# Swapping Side Chains in an Antibody Fv Against Clostridium Ferrous Iron Transport Protein A

The surface covered here mixed a greasy loop and strand with a few positive charges. It belongs to ferrous iron transport protein A from Clostridium, and the binder was an antibody Fv. All structures and binding effects described here were computed, not measured.

Target sequence: MGGIPLTFLNIGEKGIVEIIEGSDTITKRLYEMGINKGSNIEIVKNDFGPLIVSLTGSRIAISKGLAQKILINKR

Starting binder, heavy and light chains: VH: QVQLVQSGAEVRKPGASVTVSCKTSGYTFLNYNLVWVRQAPGQGLEWMGVIQLSDGKTYFAQKFKGRVTLTRDTSTSTVFMELSSLRSDDTAIYYCARIRDDSIILSEDNAFHFWGQGTLVTVSS VL: DIVMTQSPLSLPVTPGEAASISCRSSQSLLVSGGYSFLDWYLQKPGQSPQLLIYLDSRRHTGVPHRFSGSGSGTEFTLKISRVEAEDVGVYYCMQTLHGFTFGQGTKVEIK

Structure prediction before any mutation:
């Protein structure tokens, strides 16, 4: 398994998406948000409630259940 | 039918501790989080901390770290807020409020939708 | 840390008059989709706060349409098109991006 779940990163930490685990439905939902292999993600908020990330200059809120499916290589 | 019912007013001396309870009903306890907000007399609102009810994890505003403890009792759907080492400037009304634990984006449940009635804590010598 | 600054702090109004309350954030609260992590609350005299607006501009269920929120990510406005007697109280903005921070409050009262 490559990478660590996105939910393991702390505020201000960055990573590059390595693998998206899960069904075609999960992969499609993440793609519609702009998230796929190679996406560069920074953590804006990771405490209570949804995970908030910065992606290509935009902030995106992701449920933690969905974010756990995103495996990243920390930078 | 969502209700957050808080325990009654308390009087304490400086240096003591106080515990305020927030008993919830009308919804699934573990699907939400509880925040604590206080308001000193004649002053504005100030967030203190939050407890995730699914796993008991807590997060605090920097000002309150080390003095506030949040705990839960899932069998009674009740959250307890303990404030220690009380000072006179801790005199305030303390509120609990509900937010969603892990929610659909763009939901009013991600805001402080439901509030307790407030609990006055007076710290005086 | 995000600082929230409201103005005015006191706003006397005549019933039927429009009212406008400003809130400034020290950092952008903007989220993709054109929303900001900014709520508005009303605390009527002797009551707990109540939610009016969430995500900058979305009205909470049951809030009258005379209340509207708008913002630019750092500057936010709550408008009341026609103030009614029941609208008196203290209005707070609150950022929800990094913890929670309330503005100082704006007291709206009838002249």
């Amino acid at each position: 398994m490559g990478g660590i779940p996105l939910t393991f990163l702390n505020i201000g930490e960055k990573g590059i998406v390595e693998i998206i685990e899960g069904s075609d439905t999960i992969t499609k939902r993440l793609y519609e948000m702009g998230i796929n292999k190679g996406s560069n993600i920074e953590i804006v908020k990771n405490d209570f409630g949804p995970l908030i990330v910065s992606l290509t200059g935009s902030r995106i809120a992701i449920s933690k259940g969905l974010a756990q499916k995103i495996l990243i290589n920390k930078r | 039918q969502v209700q957050l019912v808080q325990s009654g007013a308390e009087v304490r001396k400086p240096g003591a501790s106080v515990t305020v309870s927030c008993k919830t009903s009308g919804y699934t306890f573990l699907n939400y989080n509880l925040v604590w907000v206080r308001q000193a007399p004649g002053q504005g609102l100030e967030w203190m901390g939050v407890i995730q009810l699914s796993d008991g994890k807590t997060y605090f505003a920097q000002k309150f770290k080390g003095r506030v403890t949040l705990t839960r009792d899932t069998s009674t759907s009740t959250v307890f807020m303990e404030l220690s080492s009380l000072r006179s400037d801790d005199t305030a009304i303390y509120y609990c409020a509900r937010i969603r634990d892990d929610s659909i984006i763009l939901s009013e449940d991600n805001a402080f939708h439901f509030w307790g009635q407030g609990t006055l804590v007076t710290v005086s010598s | 840390d995000i600082v929230m600054t409201q103005s005015p702090l006191s706003l006397p109004v005549t019933p039927g008059e429009a009212a406008s309350i400003s809130c400034r954030s020290s950092q952008s609260l903007l989220v993709s989709g054109g929303y900001s992590f900014l709520d508005w609350y009303l605390q009527k005299p002797g009551q707990s706060p109540q939610l009016l607006i969430y995500l900058d501009s979305r009205r909470h269920t049951g809030v009258p349409h005379r209340f509207s929120g708008s913002g630019s990510g750092t500057e936010f406005t709550l408008k009341i098109s026609r103030v009614e007697a029941e609208d008196v109280g203290v209005y707070y903005c609150m950022q929800t991006l990094h913890g929670f921070t309330f503005g100082q409050g704006t007291k709206v009262e009838i002249k």

Residues are numbered sequentially along each chain. The target's loop D47, F48, G49 and P50 offered an aromatic ring and a proline. Its strand residues I52 and I60 to I62 were mostly hydrophobic, while K45, R29 and R59 carried positive charge. In the starting model, heavy-chain W47, V50 and Y59 and light-chain F100 gathered around F48. Light-chain F37 and L97 covered A61 and I52.

Each trial altered the parent, the best design so far.

## Trial 1: heavy-chain Y59->P + S103->D, light-chain L30->F

Heavy-chain Y59 lay against the target's D47 and F48. Heavy-chain S103 had no lasting contact, and light-chain L30 only grazed R59. Together, the swaps were expected to hurt binding, so the parent was kept. The model gave no dependable placement for the new residues. Loss of the aromatic ring at 59 may have contributed, but the contacts cannot settle it.

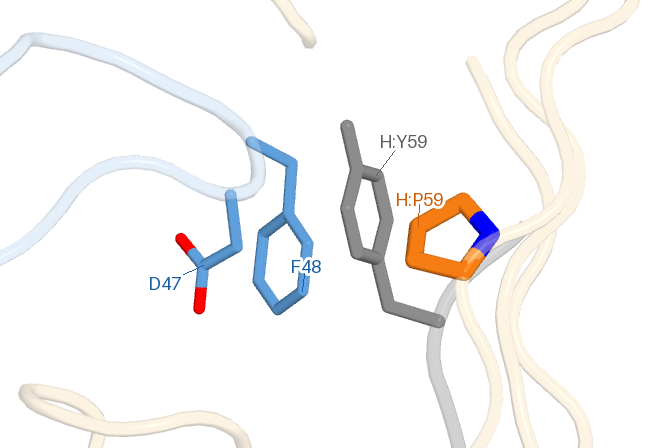
Heavy-chain Y59->P near target D47 and F48, with the old side chain gray, the new one orange and target residues blue. Here and below, any dashes link polar atoms that lie close in one sampled model; a bond that most other predictions lack is treated as absent in the text.

## Trial 2: heavy-chain Q52->L + S54->D + D55->N + I105->E

Heavy-chain Q52 lightly touched the target's D47, F48 and K64; the other three residues made no steady contact. Predicted affinity increased, and all four swaps entered the parent. L52 now rested on F48, E105 grazed S63, and D54 and N55 still touched nothing steadily. A likely reason is that leucine suits an aromatic neighbor better than polar glutamine does.

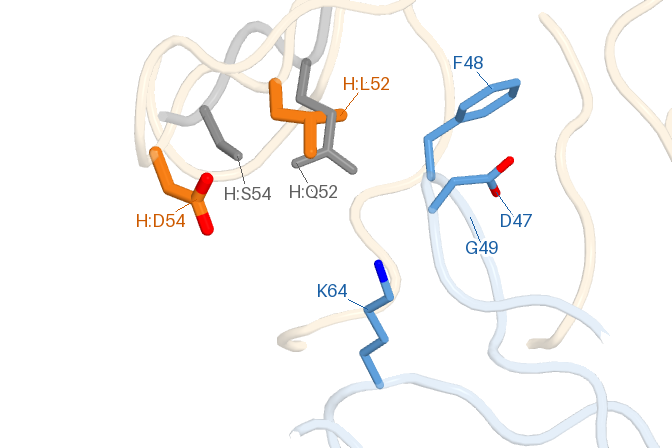
Heavy-chain Q52->L and S54->D, with target D47, F48, G49 and K64.

## Trial 3: heavy-chain S107->I + N110->L + F112->I

Before the swaps, heavy-chain S107 brushed the target's S63, N110 brushed G49 and P50, and F112 had no steady contact. The modelled interface improved, and the three changes were carried forward. The binder shifted on the target. L110 settled against F48, G49 and P50, I107 lightly met A61, and I112 remained without contact. Leucine's greasy side chain probably suited the loop better than asparagine's polar one.

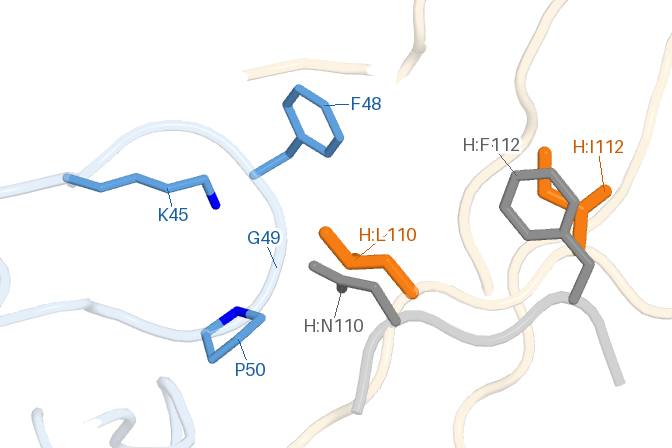
Heavy-chain N110->L and F112->I, with target K45, F48, G49 and P50.

## Trial 4: heavy-chain E105->I + I107->Q, light-chain G99->P

In the parent, heavy-chain E105 lay near the target's R29, I107 near A61, and light-chain G99 near F48, all with slight contact. This combination was predicted to weaken binding and was dropped. I105 had no steady contact and Q107 only grazed S63, even though light-chain P99 and heavy-chain L52 both pressed on F48. One plausible reason is the loss of E105's negative charge beside positive R29.

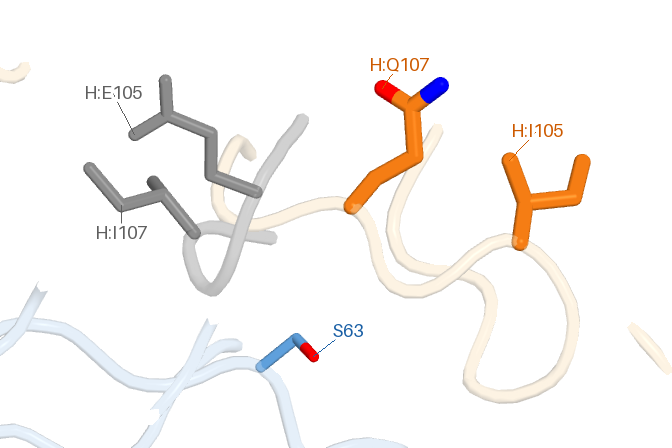
Heavy-chain E105->I and I107->Q near target S63, with the old binder laid onto the new pose.

## Trial 5: heavy-chain E105->P + E108->D + L110->Y

Heavy-chain E105 grazed the target's R29, E108 lay against G49, P50 and S63, and L110 covered F48, G49 and P50. Predicted affinity was essentially unchanged, so the parent stayed. In a shifted pose, P105 met I26 and K69, and D108 formed a salt bridge with R29. Y110 kept G49 and P50, and its side chain hydrogen-bonded to K64's backbone. Light-chain S28 and L30, however, lost backbone hydrogen bonds to R59. Gains and losses may have offset one another, with D108 supplying the negative charge that E105 no longer did.

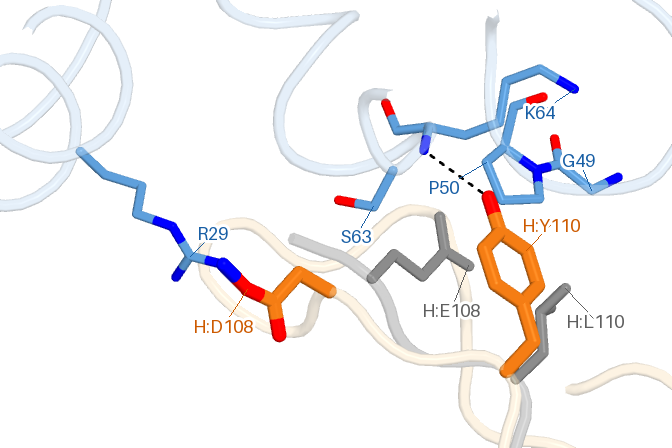
Heavy-chain L110->Y and E108->D, with target R29, G49, P50, S63 and K64 and the old binder laid onto the new pose.

## Trial 6: light-chain G33->N + H98->L

Light-chain G33 had no steady contact, and H98 lightly touched the target's V44 and K45. The pair was predicted to strengthen binding by a large margin, and both swaps were kept. The N33 side chain hydrogen-bonded to A61's backbone and lay against the target's M33 and I60, while L98 packed on K45. Heavy-chain I107 also gained contact with P50, A61 and I62. Asparagine may have helped by supplying a polar side chain where glycine had none, though the pair was not separated.

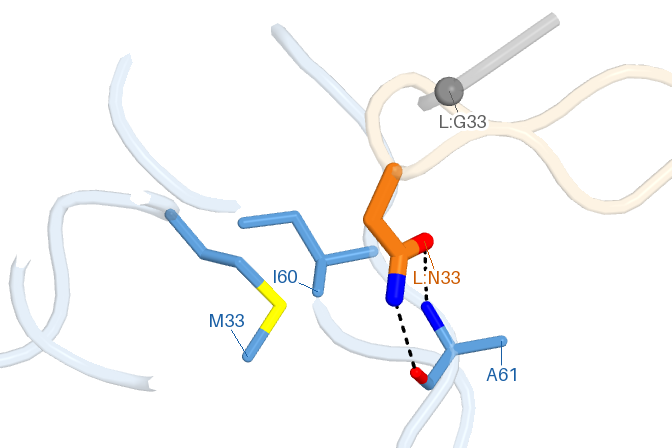
Light-chain G33->N, with target M33, I60 and A61.

## Trial 7: heavy-chain I99->N + I107->W + L110->R

All three heavy-chain residues had greasy contacts: I99 with the target's F48, I107 with P50, A61 and I62, and L110 with F48, G49 and P50. The modelled interface deteriorated badly, and the parent was retained. No trustworthy arrangement emerged for the new side chains. Placing arginine's charge at a hydrophobic contact may have been costly, but the model cannot separate the three swaps.

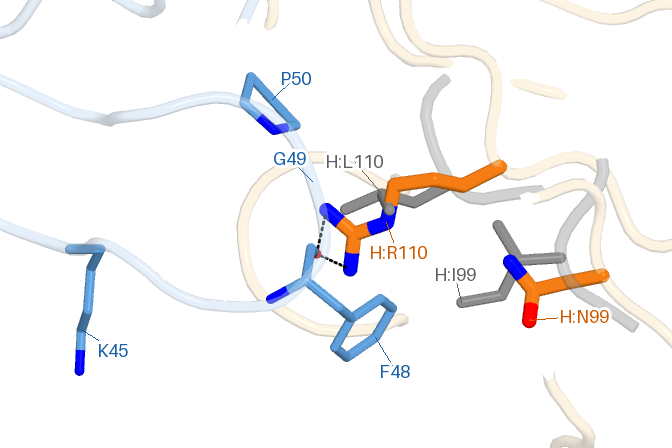
Heavy-chain L110->R and I99->N, with target K45, F48, G49 and P50.

## Trial 8: heavy-chain V50->M + Y59->E, light-chain S32->D

Heavy-chain V50 touched the target's F48, and Y59 touched D47 and F48. Light-chain S32 held R59 through its backbone and side chain. Predicted affinity decreased sharply, and nothing was carried forward. M50 still met F48, and D32 kept both R59 bonds while adding one to S58. E59, though, only skimmed D47; two negative charges close together probably disfavored that swap.

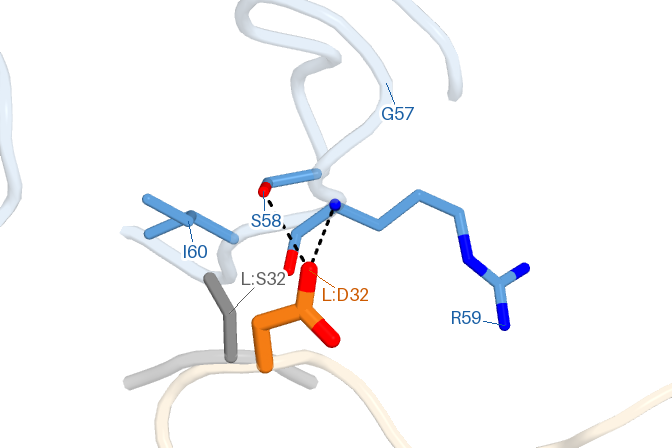
Light-chain S32->D, with target G57, S58, R59 and I60.

## Trial 9: heavy-chain I107->Y + E108->D, light-chain T96->S

Heavy-chain I107 covered the target's P50, A61 and I62. E108 touched S63 and used its side chain to hydrogen-bond to K64's backbone; light-chain T96 grazed K45. The set was expected to hurt binding greatly, so the parent stood. Y107 and S96 had no steady contact, and D108 moved to P50. Tyrosine's polar hydroxyl may have fitted poorly beside those greasy residues.

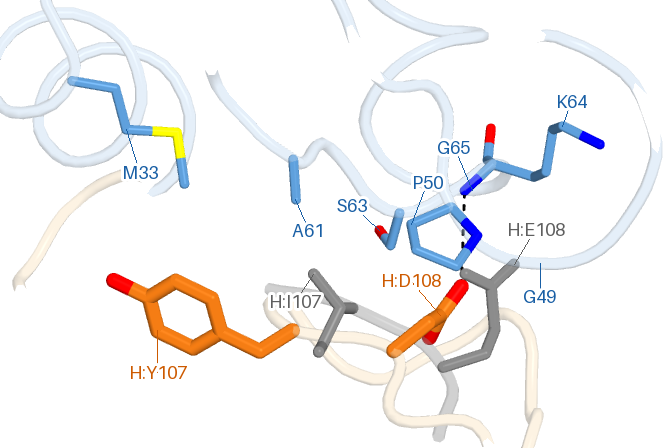
Heavy-chain E108->D and I107->Y, with target M33, G49, P50, A61, S63, K64 and G65.

## Trial 10: heavy-chain I107->M, light-chain N33->G

Heavy-chain I107 still covered the target's P50, A61 and I62. Light-chain N33 touched M33 and I60, and its side chain hydrogen-bonded to A61's backbone. The modelled interface became far worse, and both swaps were discarded. Neither M107 nor G33 made steady contact, and heavy-chain E108 lost its hold on S63 and K64. Glycine, without a side chain, could not replace asparagine's hydrogen bond, which probably contributed.

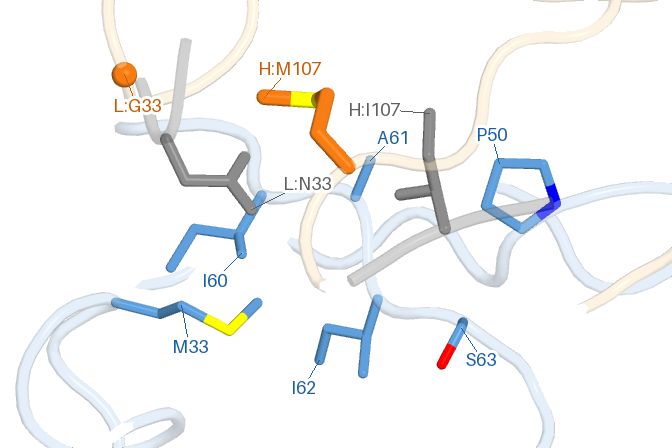
Heavy-chain I107->M and light-chain N33->G, with target M33, P50, I60, A61, I62 and S63.

## Trial 11: heavy-chain L106->P + L110->K, light-chain N33->H

Heavy-chain L106 touched the target's R29 and M33 and paired backbone to backbone with S63. L110 covered F48, G49 and P50, and light-chain N33 met M33, I60 and A61. Together, the swaps were predicted to weaken binding severely; the parent was unchanged. P106 moved to P50, I62 and S63 without the backbone pairing, H33 kept only M33, and heavy-chain I107 lost its contacts. K110 sat close to K45, where like charges probably repelled.

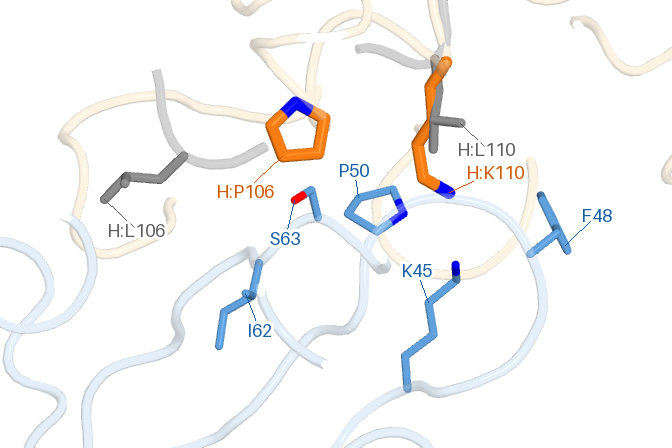
Heavy-chain L106->P and L110->K, with target K45, F48, P50, I62 and S63 and the old binder laid onto the new pose.

## Trial 12: heavy-chain Y59->V + L110->P, light-chain L97->S + G99->D

Heavy-chain Y59 and L110 both lay on the target's F48, light-chain L97 covered I52, and G99 grazed K45 and F48. Predicted affinity fell steeply, and the parent was kept. The new residues had no reliable placement, so no contact explains the result. Replacing greasy leucine with small, polar serine beside I52 may have played a part.

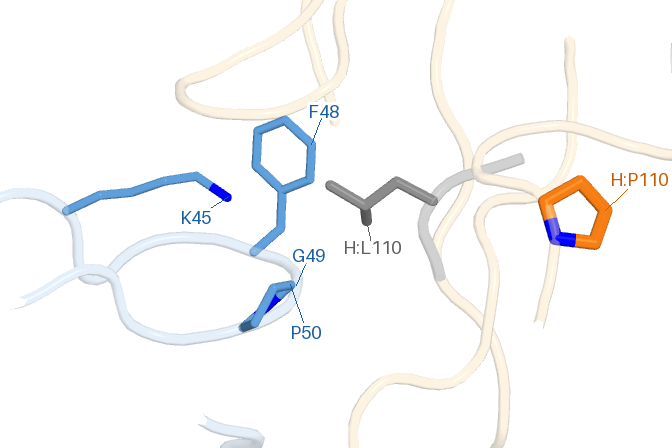
Heavy-chain L110->P laid onto the earlier design's pose, with target K45, F48, G49 and P50.

## Trial 13: heavy-chain L52->I + L106->R, light-chain L98->V

Heavy-chain L52 skimmed the target's D47 and F48, L106 touched R29 and M33, and light-chain L98 lay on K45. The combination was expected to hurt binding substantially and was rejected. I52 still skimmed F48, V98 had no steady contact, and R106 kept only a backbone hydrogen bond to S63. Arginine near the target's own R29 probably introduced repulsion.

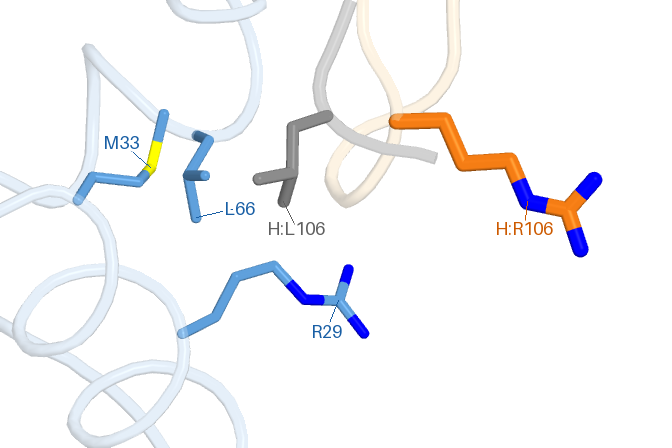
Heavy-chain L106->R, with target R29, M33 and L66.

## Trial 14: heavy-chain I107->F, light-chain S32->K + H60->D

Heavy-chain I107 touched the target's P50, A61 and I62. Light-chain S32 made two hydrogen bonds to R59, and H60 touched nothing steadily. The three swaps were predicted to strengthen binding and joined the parent. F107 kept P50 and A61, and D60 remained without contact. K32 kept its backbone pairing with R59, while its side chain hydrogen-bonded to M33's backbone. Lysine's greater length may have allowed that added contact.

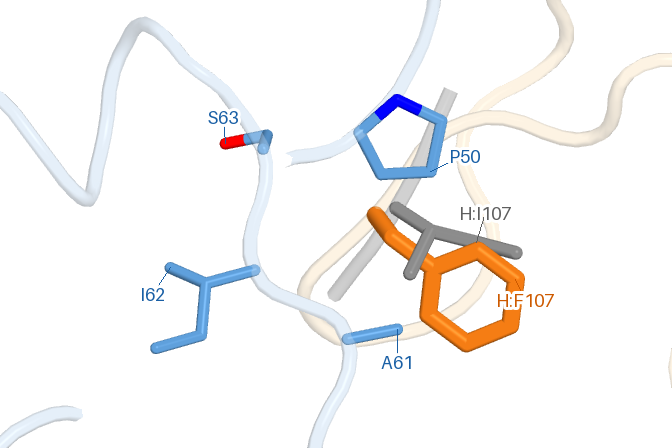
Heavy-chain I107->F, with target P50, A61, I62 and S63.

## Trial 15: light-chain V31->I + G99->T + F100->W

Light-chain V31 lay against the target's R59, G99 grazed K45 and F48, and F100 packed on F48. Predicted affinity decreased, and the parent remained. I31 added A61, T99 still grazed the same pair, and W100 still met F48. Light-chain N33, however, lost its contact with A61 and its backbone hydrogen bond to R29. The direct contacts at the swapped positions do not explain the decline.

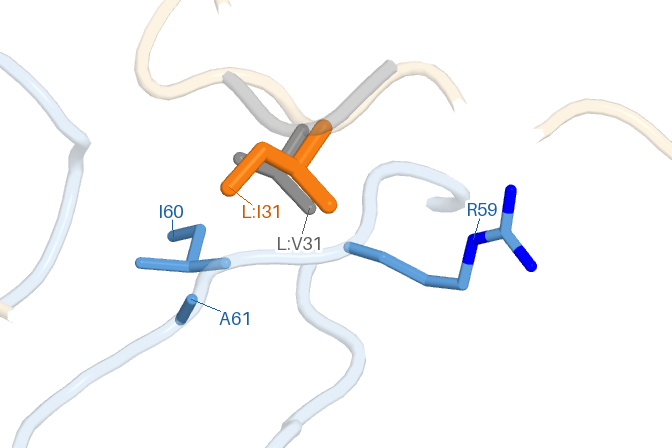
Light-chain V31->I, with target R59, I60 and A61.

## Trial 16: heavy-chain L52->M, light-chain L97->V

Heavy-chain L52 skimmed the target's F48, while light-chain L97 packed on I52. The modelled interface deteriorated markedly, and neither swap was kept. M52 packed more fully on F48, but V97 lost I52 and gained only a backbone hydrogen bond to K45. Valine's shorter side chain may account for the lost greasy contact.

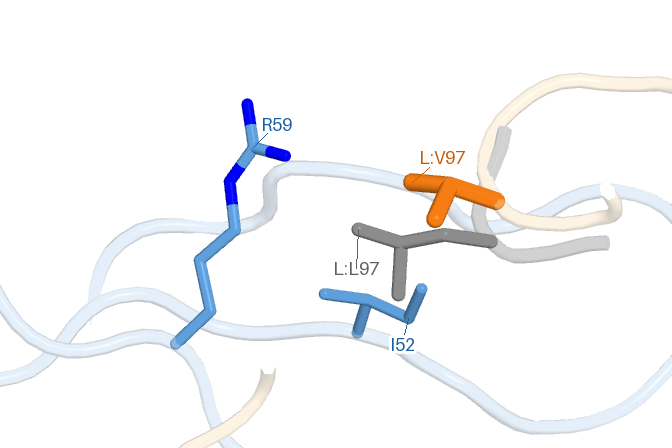
Light-chain L97->V, with target I52 and R59.

## The best design

The parent left by trial 14 was the best overall, with predicted affinity far above the starting binder's. It carried every swap accepted in trials 2, 3, 6 and 14, with F107 replacing the earlier I107.

Final binder, heavy and light chains: VH: QVQLVQSGAEVRKPGASVTVSCKTSGYTFLNYNLVWVRQAPGQGLEWMGVILLDNGKTYFAQKFKGRVTLTRDTSTSTVFMELSSLRSDDTAIYYCARIRDDSIELFEDLAIHFWGQGTLVTVSS VL: DIVMTQSPLSLPVTPGEAASISCRSSQSLLVKNGYSFLDWYLQKPGQSPQLLIYLDSRRDTGVPHRFSGSGSGTEFTLKISRVEAEDVGVYYCMQTLLGFTFGQGTKVEIK

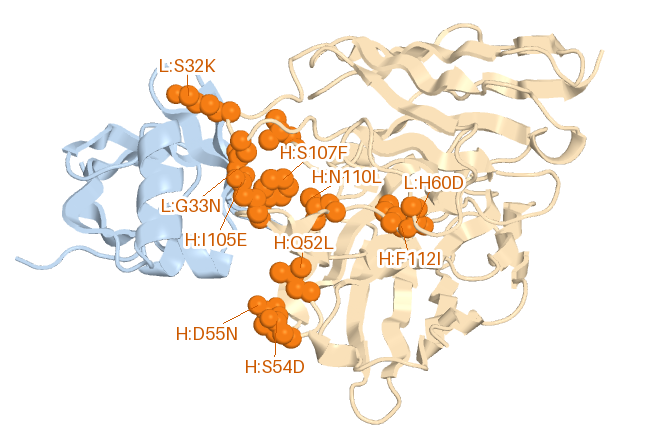
The whole final complex, with the target pale blue, the binder pale orange and the side chains that differ from the start shown as orange spheres.

## What this target wants from a binder

Every trial combined swaps, so these lessons are what the predictions favor, not isolated effects.

Around F48 and P50, they favor greasy or aromatic side chains: heavy-chain Y59, L52 and L110, with light-chain F100. At 59, proline, glutamate and valine all appeared in losing sets, so the aromatic ring looks worth keeping. At 110, tyrosine was roughly neutral in its set, while arginine, lysine and proline accompanied large predicted losses.

Facing P50 and A61, heavy-chain 107 favored isoleucine, then phenylalanine. Glutamine, tryptophan, tyrosine and methionine all sat in losing sets, so greasiness alone was not enough. Leucine looked best at heavy-chain 106, and at light-chain 97 and 98, over I52 and K45.

Polar groups seemed useful where they had a partner: light-chain N33 at A61, K32 at M33's backbone, and heavy-chain E105 in a salt bridge with R29. The main things to avoid are positive charge at heavy-chain 110 near K45 or at 106 near R29, negative charge beside D47, and swaps that strip away N33's side chain.